Notebook: nanobody substitutions against an Hpt domain-containing protein

Target, Hpt domain-containing protein from Pseudaminobacter arsenicus: MAASWQHDRKFKISSDPFSPLRLRFLTRCRDHLATLKAVKHSGGALAATDDALVRTVHSLSGAGGTFGFHELSERAYRLETLLLAETKADPVELGAALDALIQQIEIVLE
Starting nanobody, residues counted in order along the chain: QVQLVETGGGLVQPGGSLRLSCTASGFTRVILMGTWYRQAPGKQRELVAVIDGYDDATNYTDSVRGRFTISRDNTKNMVYLQMNSLKPEDTAVYYCNVGGARSWGQGTQVTVSS

This is the structural model for those sequences.
Amino acid sequence: MAASWQHDRKFKISSDPFSPLRLRFLTRCRDHLATLKAVKHSGGALAATDDALVRTVHSLSGAGGTFGFHELSERAYRLETLLLAETKADPVELGAALDALIQQIEIVLE
Amino acid sequence: QVQLVETGGGLVQPGGSLRLSCTASGFTRVILMGTWYRQAPGKQRELVAVIDGYDDATNYTDSVRGRFTISRDNTKNMVYLQMNSLKPEDTAVYYCNVGGARSWGQGTQVTVSS
Repeated sequence: MAASWQHDRKFKISSDPFSPLRLRFLTRCRDHLATLKAVKHSGGALAATDDALVRTVHSLSGAGGTFGFHELSERAYRLETLLLAETKADPVELGAALDALIQQIEIVLE
Repeated sequence: QVQLVETGGGLVQPGGSLRLSCTASGFTRVILMGTWYRQAPGKQRELVAVIDGYDDATNYTDSVRGRFTISRDNTKNMVYLQMNSLKPEDTAVYYCNVGGARSWGQGTQVTVSS
């Protein structure tokens, strides 16, 4: 019954009638990137309880998928899952997920 | 796993109205993105309306702007599409999505015909 979301194509950015919202999302991604880098440089321990970080990562996961940035969405989803897990995630695993998300945002903003 | 169920479709005359509902079950977080897509026979699925729950910004494809309104209710994990002044070219299967969903629902058929 379930169809794979990951195989659906999205509209091209230049021909998409939702380009203003996509551009708004990309502008927001610059601010999110700065926030995520600050978390990385602070060691990340407080990030597990930081509502602003969880909101940022959740927004990237959802809006990324909506606007066709599937790898960004996947990496954001991974980090969100680790942050919300009932069992505290391994700091090494959290750091790797954060690094992967940061890298993907930088690719998207190039 | 998020499950999506679209309801509220039907057969209406041109100029009529319908309200579509999207229930997202298994989704335990606040919905931050709500979307509606549609697919007419033989055409690609197109994005119709978006609501970004981060700041409640909305946008619409040009052909529905001023006629359709997307909204959400996080207390019930629901996204809505109010469709007014319906035209035959709005005939399609309508699909919702929410941020984080990994699959499509069944969709709901909207048919606008005299």

Every structure and binding outcome below was computed from predicted interfaces; none has been measured.

1. The first mutant carried one substitution, L to Y at position 32 in CDR1, the first of the nanobody's variable loops. It was about as good a predicted binder as the reference, here the starting design, which was kept. L32 had packed against H58 and S59 of the target. Y32 held both of those contacts, reached R55 as well, and formed a hydrogen bond with it. The extra polar contact brought no net predicted gain, and the contacts do not show what offset it.

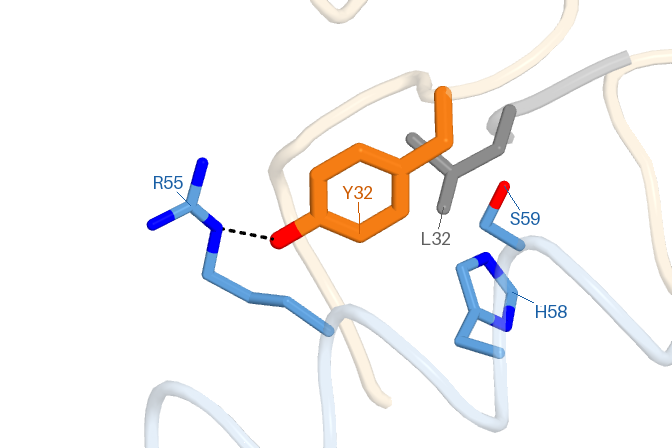
Close-up of L32Y, with the old side chain in gray, the new one in orange and target residues R55, H58 and S59 in blue. Here and below, any dashes link polar atoms that lie close in one sampled model; the text follows the consensus of the predictions, so the two can differ.

2. Next came M to I at position 33, also in CDR1. This mutant was a better predicted binder than the reference and replaced it. Both side chains packed against the same target residues, A63, T66 and F67, so the list of contacts does not explain the gain. Isoleucine is as greasy as methionine but less flexible, and may lose less freedom when held in place.

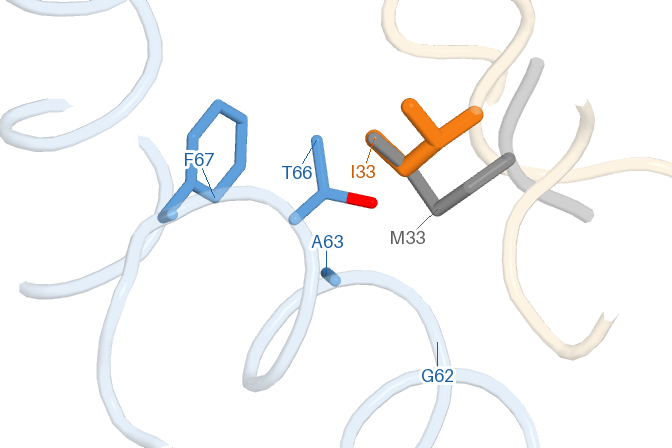
Close-up of M33I beside target residues G62, A63, T66 and F67.

3. At position 59 in CDR2, the second variable loop, N was changed to D. The calculation disfavored the mutant, and the reference stood. The N59 side chain had packed on target P17 and made a hydrogen bond to its backbone. D59 lost both and lay against F18 and L21 instead, while W104 of the nanobody gained packing on target W5. A full negative charge was probably a poor match for the greasy surface of F18 and L21.

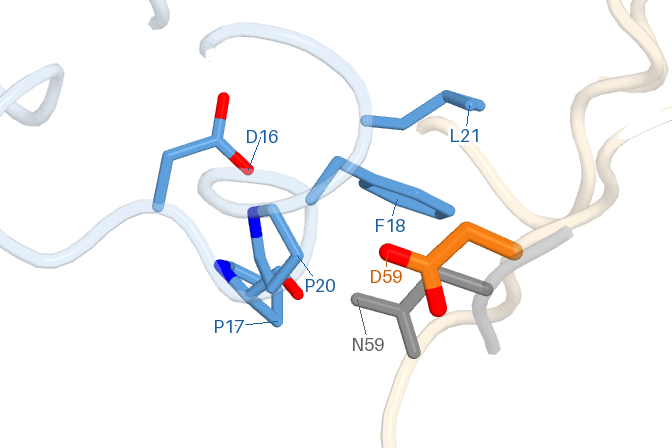
Close-up of N59D, with target residues D16, P17, F18, P20 and L21.

4. Two substitutions were made together: T to M at position 35 in CDR1 and D to L at position 55 in CDR2. The result was a much poorer predicted binder, and the reference was retained. T35 had packed on target F18, and D55 had formed a salt bridge with target R24. The mutant's placement on the target could not be predicted reliably, so its new contacts cannot be read. Leucine has no charge with which to answer R24, a likely part of the loss, though the pair leaves each share unknown.

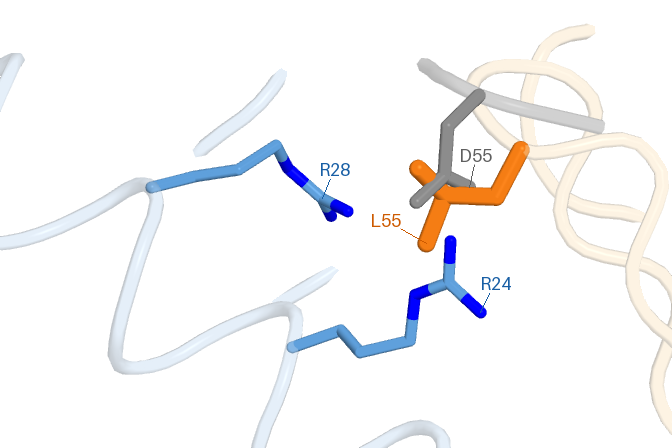
Close-up of D55L, with target residues R24 and R28.

5. Position 32 was revisited with L to A. The calculation favored this mutant, which became the reference. L32 had packed on target H58 and S59; the much smaller A32 kept H58 and touched G62 in place of S59. Bulk seems not to be needed here, and a short side chain may let the surfaces sit together more comfortably.

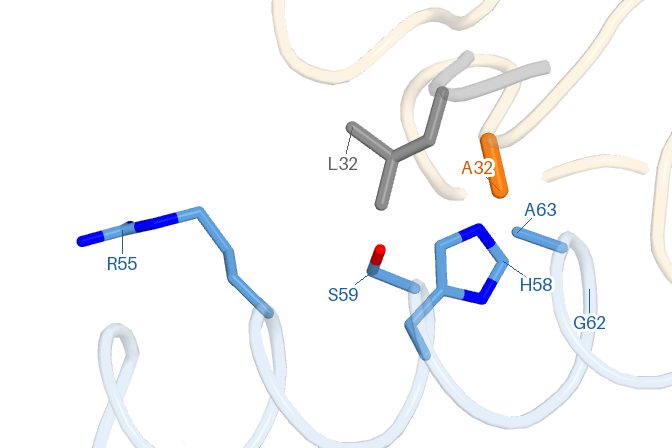
Close-up of L32A, with target residues R55, H58, S59, G62 and A63.

6. The next mutant combined D to Q at position 52 in CDR2 with R to F at position 102 in CDR3, the third variable loop. It was strongly disfavored by the calculation and was not carried forward. In the reference, D52 made a salt bridge with target R28, while R102 only grazed Y77. No dependable pose emerged for the mutant. Glutamine is polar but uncharged, so it could not have replaced the salt bridge; whether F102 added to the damage cannot be separated.

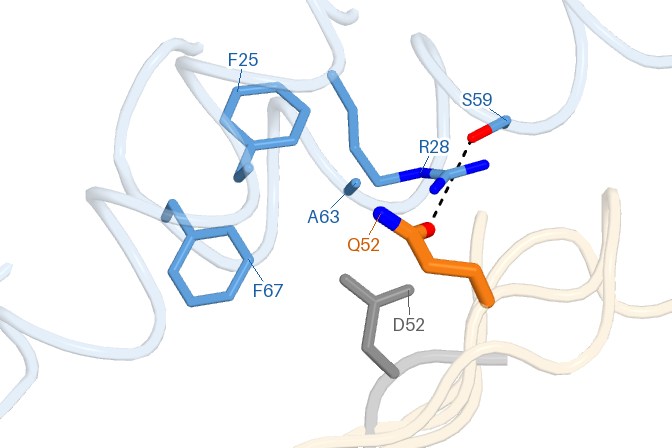
Close-up of D52Q, with target residues F25, R28, S59, A63 and F67.

7. Position 52 was then tested alone, D to G. This too was a much poorer predicted binder, and the reference remained. The substitution removed the whole acidic side chain and with it the partner of target R28. Again the predicted placement was unreliable. With nothing else altered, the loss can be assigned to this position, and the missing negative charge is the likely reason.

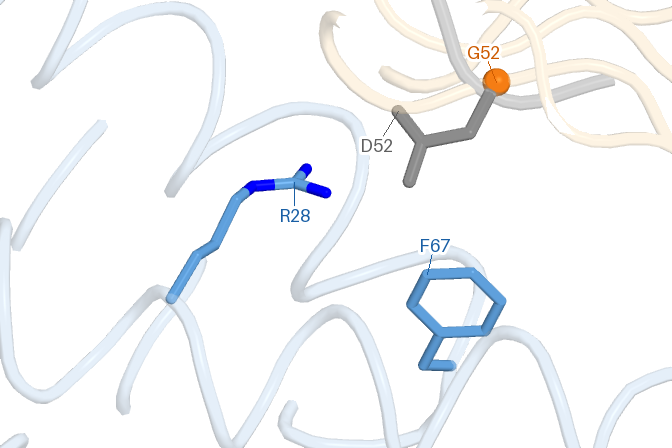
Close-up of D52G, laid onto the pose of the earlier design, with target residues R28 and F67.

8. V to T at position 50 in CDR2 was paired with R to K at position 102 in CDR3. Predicted binding fell sharply, and the reference was kept. V50 had packed on target F18 and L21, whereas R102 had made only slight contact with Y77. The mutant had no trustworthy pose to compare. Threonine is close to valine in size but more polar, which may suit this greasy pair of target residues less well; the lysine's share is unresolved.

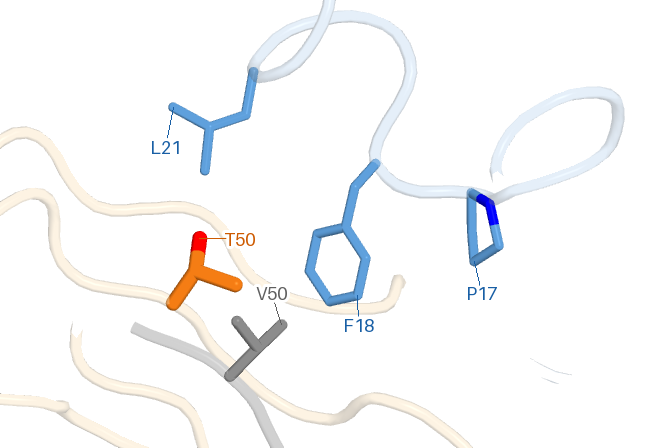
Close-up of V50T, with target residues P17, F18 and L21.

9. Here I became S at position 33 in CDR1, and D became E at position 55 in CDR2. The mutant was a poorer predicted binder, leaving the reference unchanged. I33 had packed on target A63, T66 and F67. S33 kept packing only on T66, though it gained hydrogen bonds to T66 and to the backbone of G62. E55 preserved the salt bridge with R24. The trade of greasy contact for polar contact was probably unfavorable, but the two substitutions were not separated.

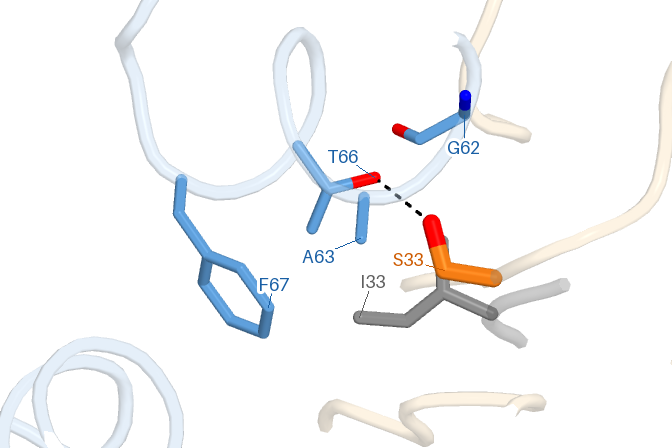
Close-up of I33S, with target residues G62, A63, T66 and F67.

10. Two neighbors in CDR2 changed together, T to I at position 58 and N to G at position 59. The calculation favored this mutant by a wide margin, and it became the reference. Position 58 barely met target L21 before or after. N59 had bonded to the backbone of P17 and packed on L21; G59 made only faint contact with F18 and L21. Elsewhere, I33 gained packing on G62, T61 gained packing on F18, and R102 gained a salt bridge with E74. Removing a polar side chain beside greasy residues may have helped, but the pair shares the credit.

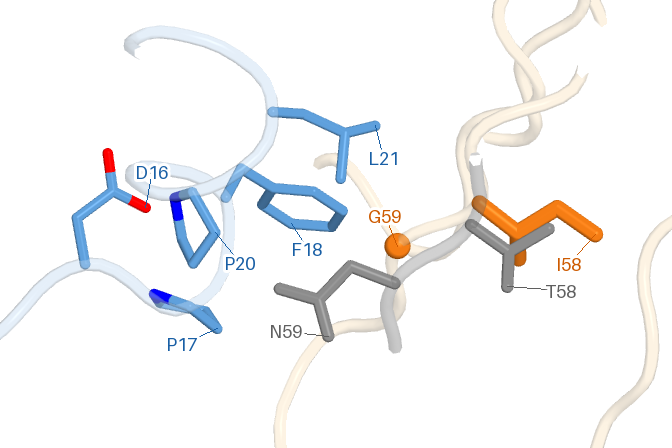
Close-up of N59G and T58I, with target residues D16, P17, F18, P20 and L21.

11. D to E at position 55 was now tried by itself. It gave a poorer predicted binder, so the reference was unchanged. D55 had both packed on target R24 and formed a salt bridge with it. E55 kept the salt bridge but not the packing, while V50 gained contact with T66. The charge was the same, so the longer side chain was probably a less snug fit.

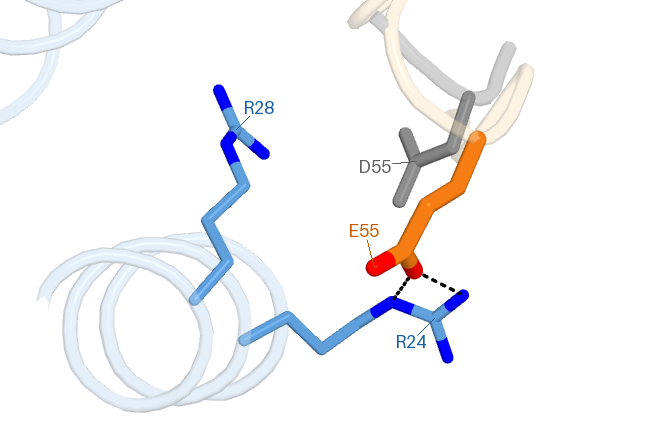
Close-up of D55E, with target residues R24 and R28.

12. A to L at position 32 in CDR1 was combined with G to N at position 59 in CDR2, restoring the starting residue at both. The mutant was a far poorer predicted binder and was set aside. L32 packed on target R55, H58 and S59, where A32 had met only H58. N59 regained its bond to the backbone of P17 and packed on F18 and L21. R102 also gained hydrogen bonds to S61 and the backbone of S73, but R29 lost H58 and I33 lost F67. More local contacts did not mean better predicted binding; the bulkier side chains may have disturbed the fit nearby.

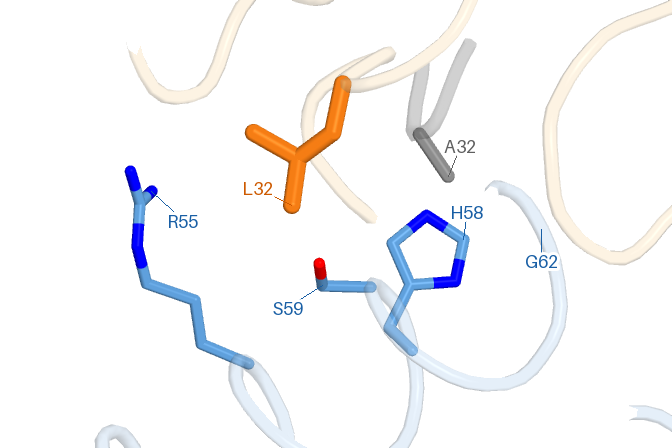
Close-up of A32L, with target residues R55, H58, S59 and G62.

13. The substitutions were I to T at position 33 in CDR1 and Y to K at position 54 in CDR2. The calculation strongly disfavored them together, and the reference held. I33 had packed on target G62, A63, T66 and F67; T33 kept A63 and made a hydrogen bond to T66. Y54 had packed on R28 and H32, but K54 kept only R28. V50 gained F67 and R102 gained a bond to S61, while A32 lost H58. Lysine's positive charge beside R28 was probably unwelcome, though T33 changed at the same time.

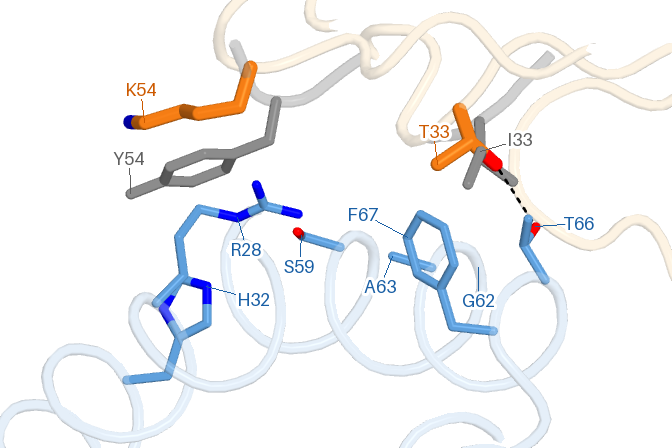
Close-up of I33T and Y54K, with target residues R28, H32, S59, G62, A63, T66 and F67.

14. Within CDR2, V was changed to I at position 50 and I to P at position 58. Together they made a poorer predicted binder, and the reference was not replaced. I50 kept the packing of V50 on target F18 and L21 and added F67. P58, like I58, hardly touched L21. R102 lost its packing on Y77. The contacts do not settle the cause; proline's stiffness may have disturbed the loop.

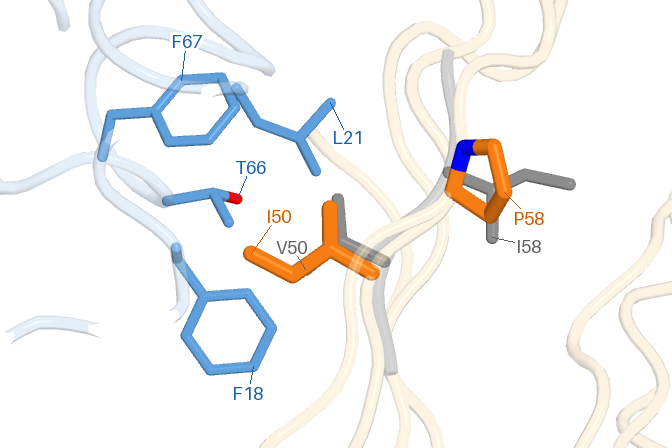
Close-up of V50I and I58P, with target residues F18, L21, T66 and F67.

15. This mutant had I to T at position 58 in CDR2 and R to E at position 102 in CDR3. It matched the reference closely as a predicted binder and was not carried forward. T58 touched L21 as lightly as I58 had. R102 had formed a salt bridge with target E74 and packed on Y77; E102 had no steady contact with the target. A32 gained G62, and F27 lost H58. Reversing the charge at 102 would be expected to cost the salt bridge, yet no net loss was predicted, and the contacts do not explain why.

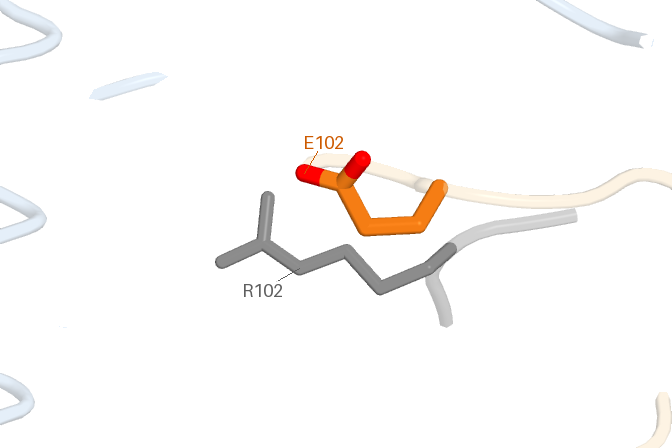
Close-up of R102E, with the old binder laid onto the new pose and no target residue close enough to be drawn.

16. F to I at position 27 in CDR1 accompanied Y to W at position 54 in CDR2. The pair was a better predicted binder and became the reference. F27 had packed on target H58, and I27 made no lasting contact. Y54 had packed on R28 and H32; W54 kept both and added R55 and S59. R29 also gained packing on V54 of the target. The larger aromatic surface of tryptophan plausibly helped, but the effect of I27 was not isolated.

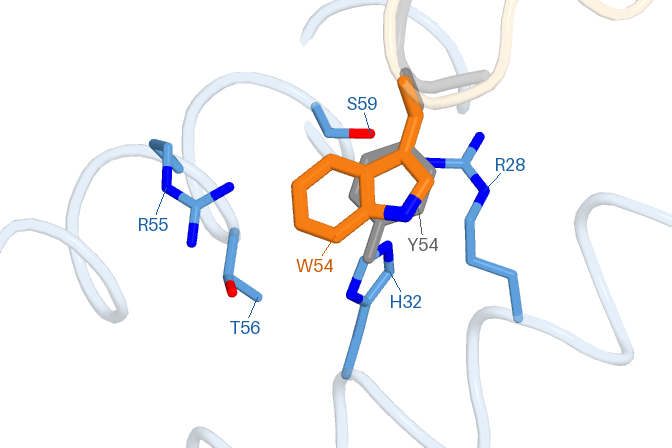
Close-up of Y54W, with target residues R28, H32, R55, T56 and S59.

17. D to W at position 52 in CDR2 was joined by R to Q at position 102 in CDR3. A much poorer predicted binder resulted, and the reference was kept. D52 had held target R28 by a salt bridge; W52 packed on R24, F25, R28 and F67. R102 had bonded to S61, paired with E74 and packed on Y77, whereas Q102 packed on W5. The whole pose shifted: R29 moved from V54 to E80, Y37 met I13, I33 lost F67, and L47 lost F18. Tryptophan's size and lack of charge probably made it a poor replacement for the acid.

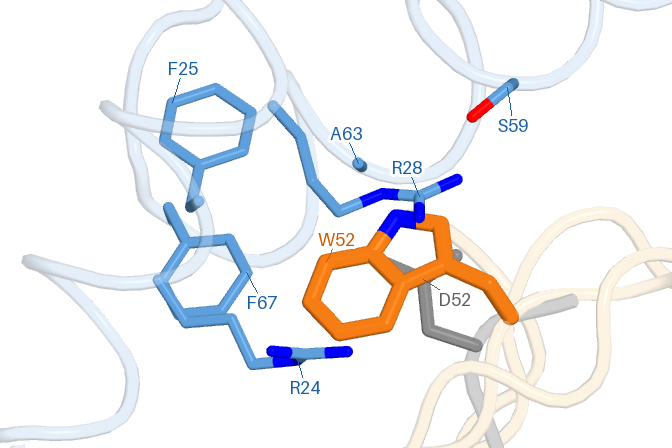
Close-up of D52W, with target residues R24, F25, R28, S59, A63 and F67.

The best design overall was the mutant of paragraph 16. It differed from the start by F27I, L32A, M33I, Y54W, T58I and N59G, and was a far better predicted binder than the starting design.

Final nanobody: QVQLVETGGGLVQPGGSLRLSCTASGITRVIAIGTWYRQAPGKQRELVAVIDGWDDAIGYTDSVRGRFTISRDNTKNMVYLQMNSLKPEDTAVYYCNVGGARSWGQGTQVTVSS

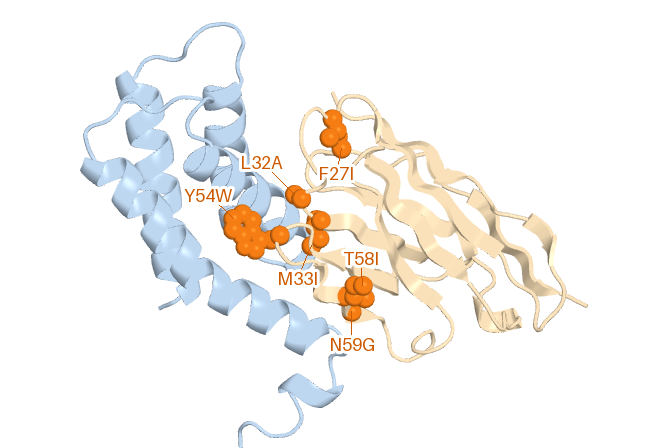
The whole final complex, with the target in pale blue, the binder in pale orange and the side chains that differ from the start as orange spheres.

What this target wants from a binder, as far as the predictions go, is a pair of acids set among greasy and aromatic contacts. The clearest need is aspartate at 52, facing target R28: every replacement was strongly disfavored, including glycine on its own. Aspartate is also favored at 55, facing R24, where even glutamate was poorer.

At 33, the predictions favor a greasy side chain against A63, T66 and F67, with isoleucine ahead of methionine. Serine and threonine did worse, though always with a partner substitution. Valine at 50 suits F18 and L21; threonine and isoleucine both appeared in poorer mutants, again never alone. At 54, a broad aromatic residue looks best over R28 and H32, and lysine looks unwise, with the same caution.

Small is favored at 32, where alanine beat leucine. At 59, a charge is best avoided, and glycine did well alongside isoleucine at 58. The role of 102 remains open: arginine can pair with E74, yet glutamate, tested with a second change, cost nothing overall.

The broader lesson is that an added hydrogen bond or a longer list of contacts did not reliably improve predicted binding. Matching charge, greasiness and size to each patch of the target was the better guide.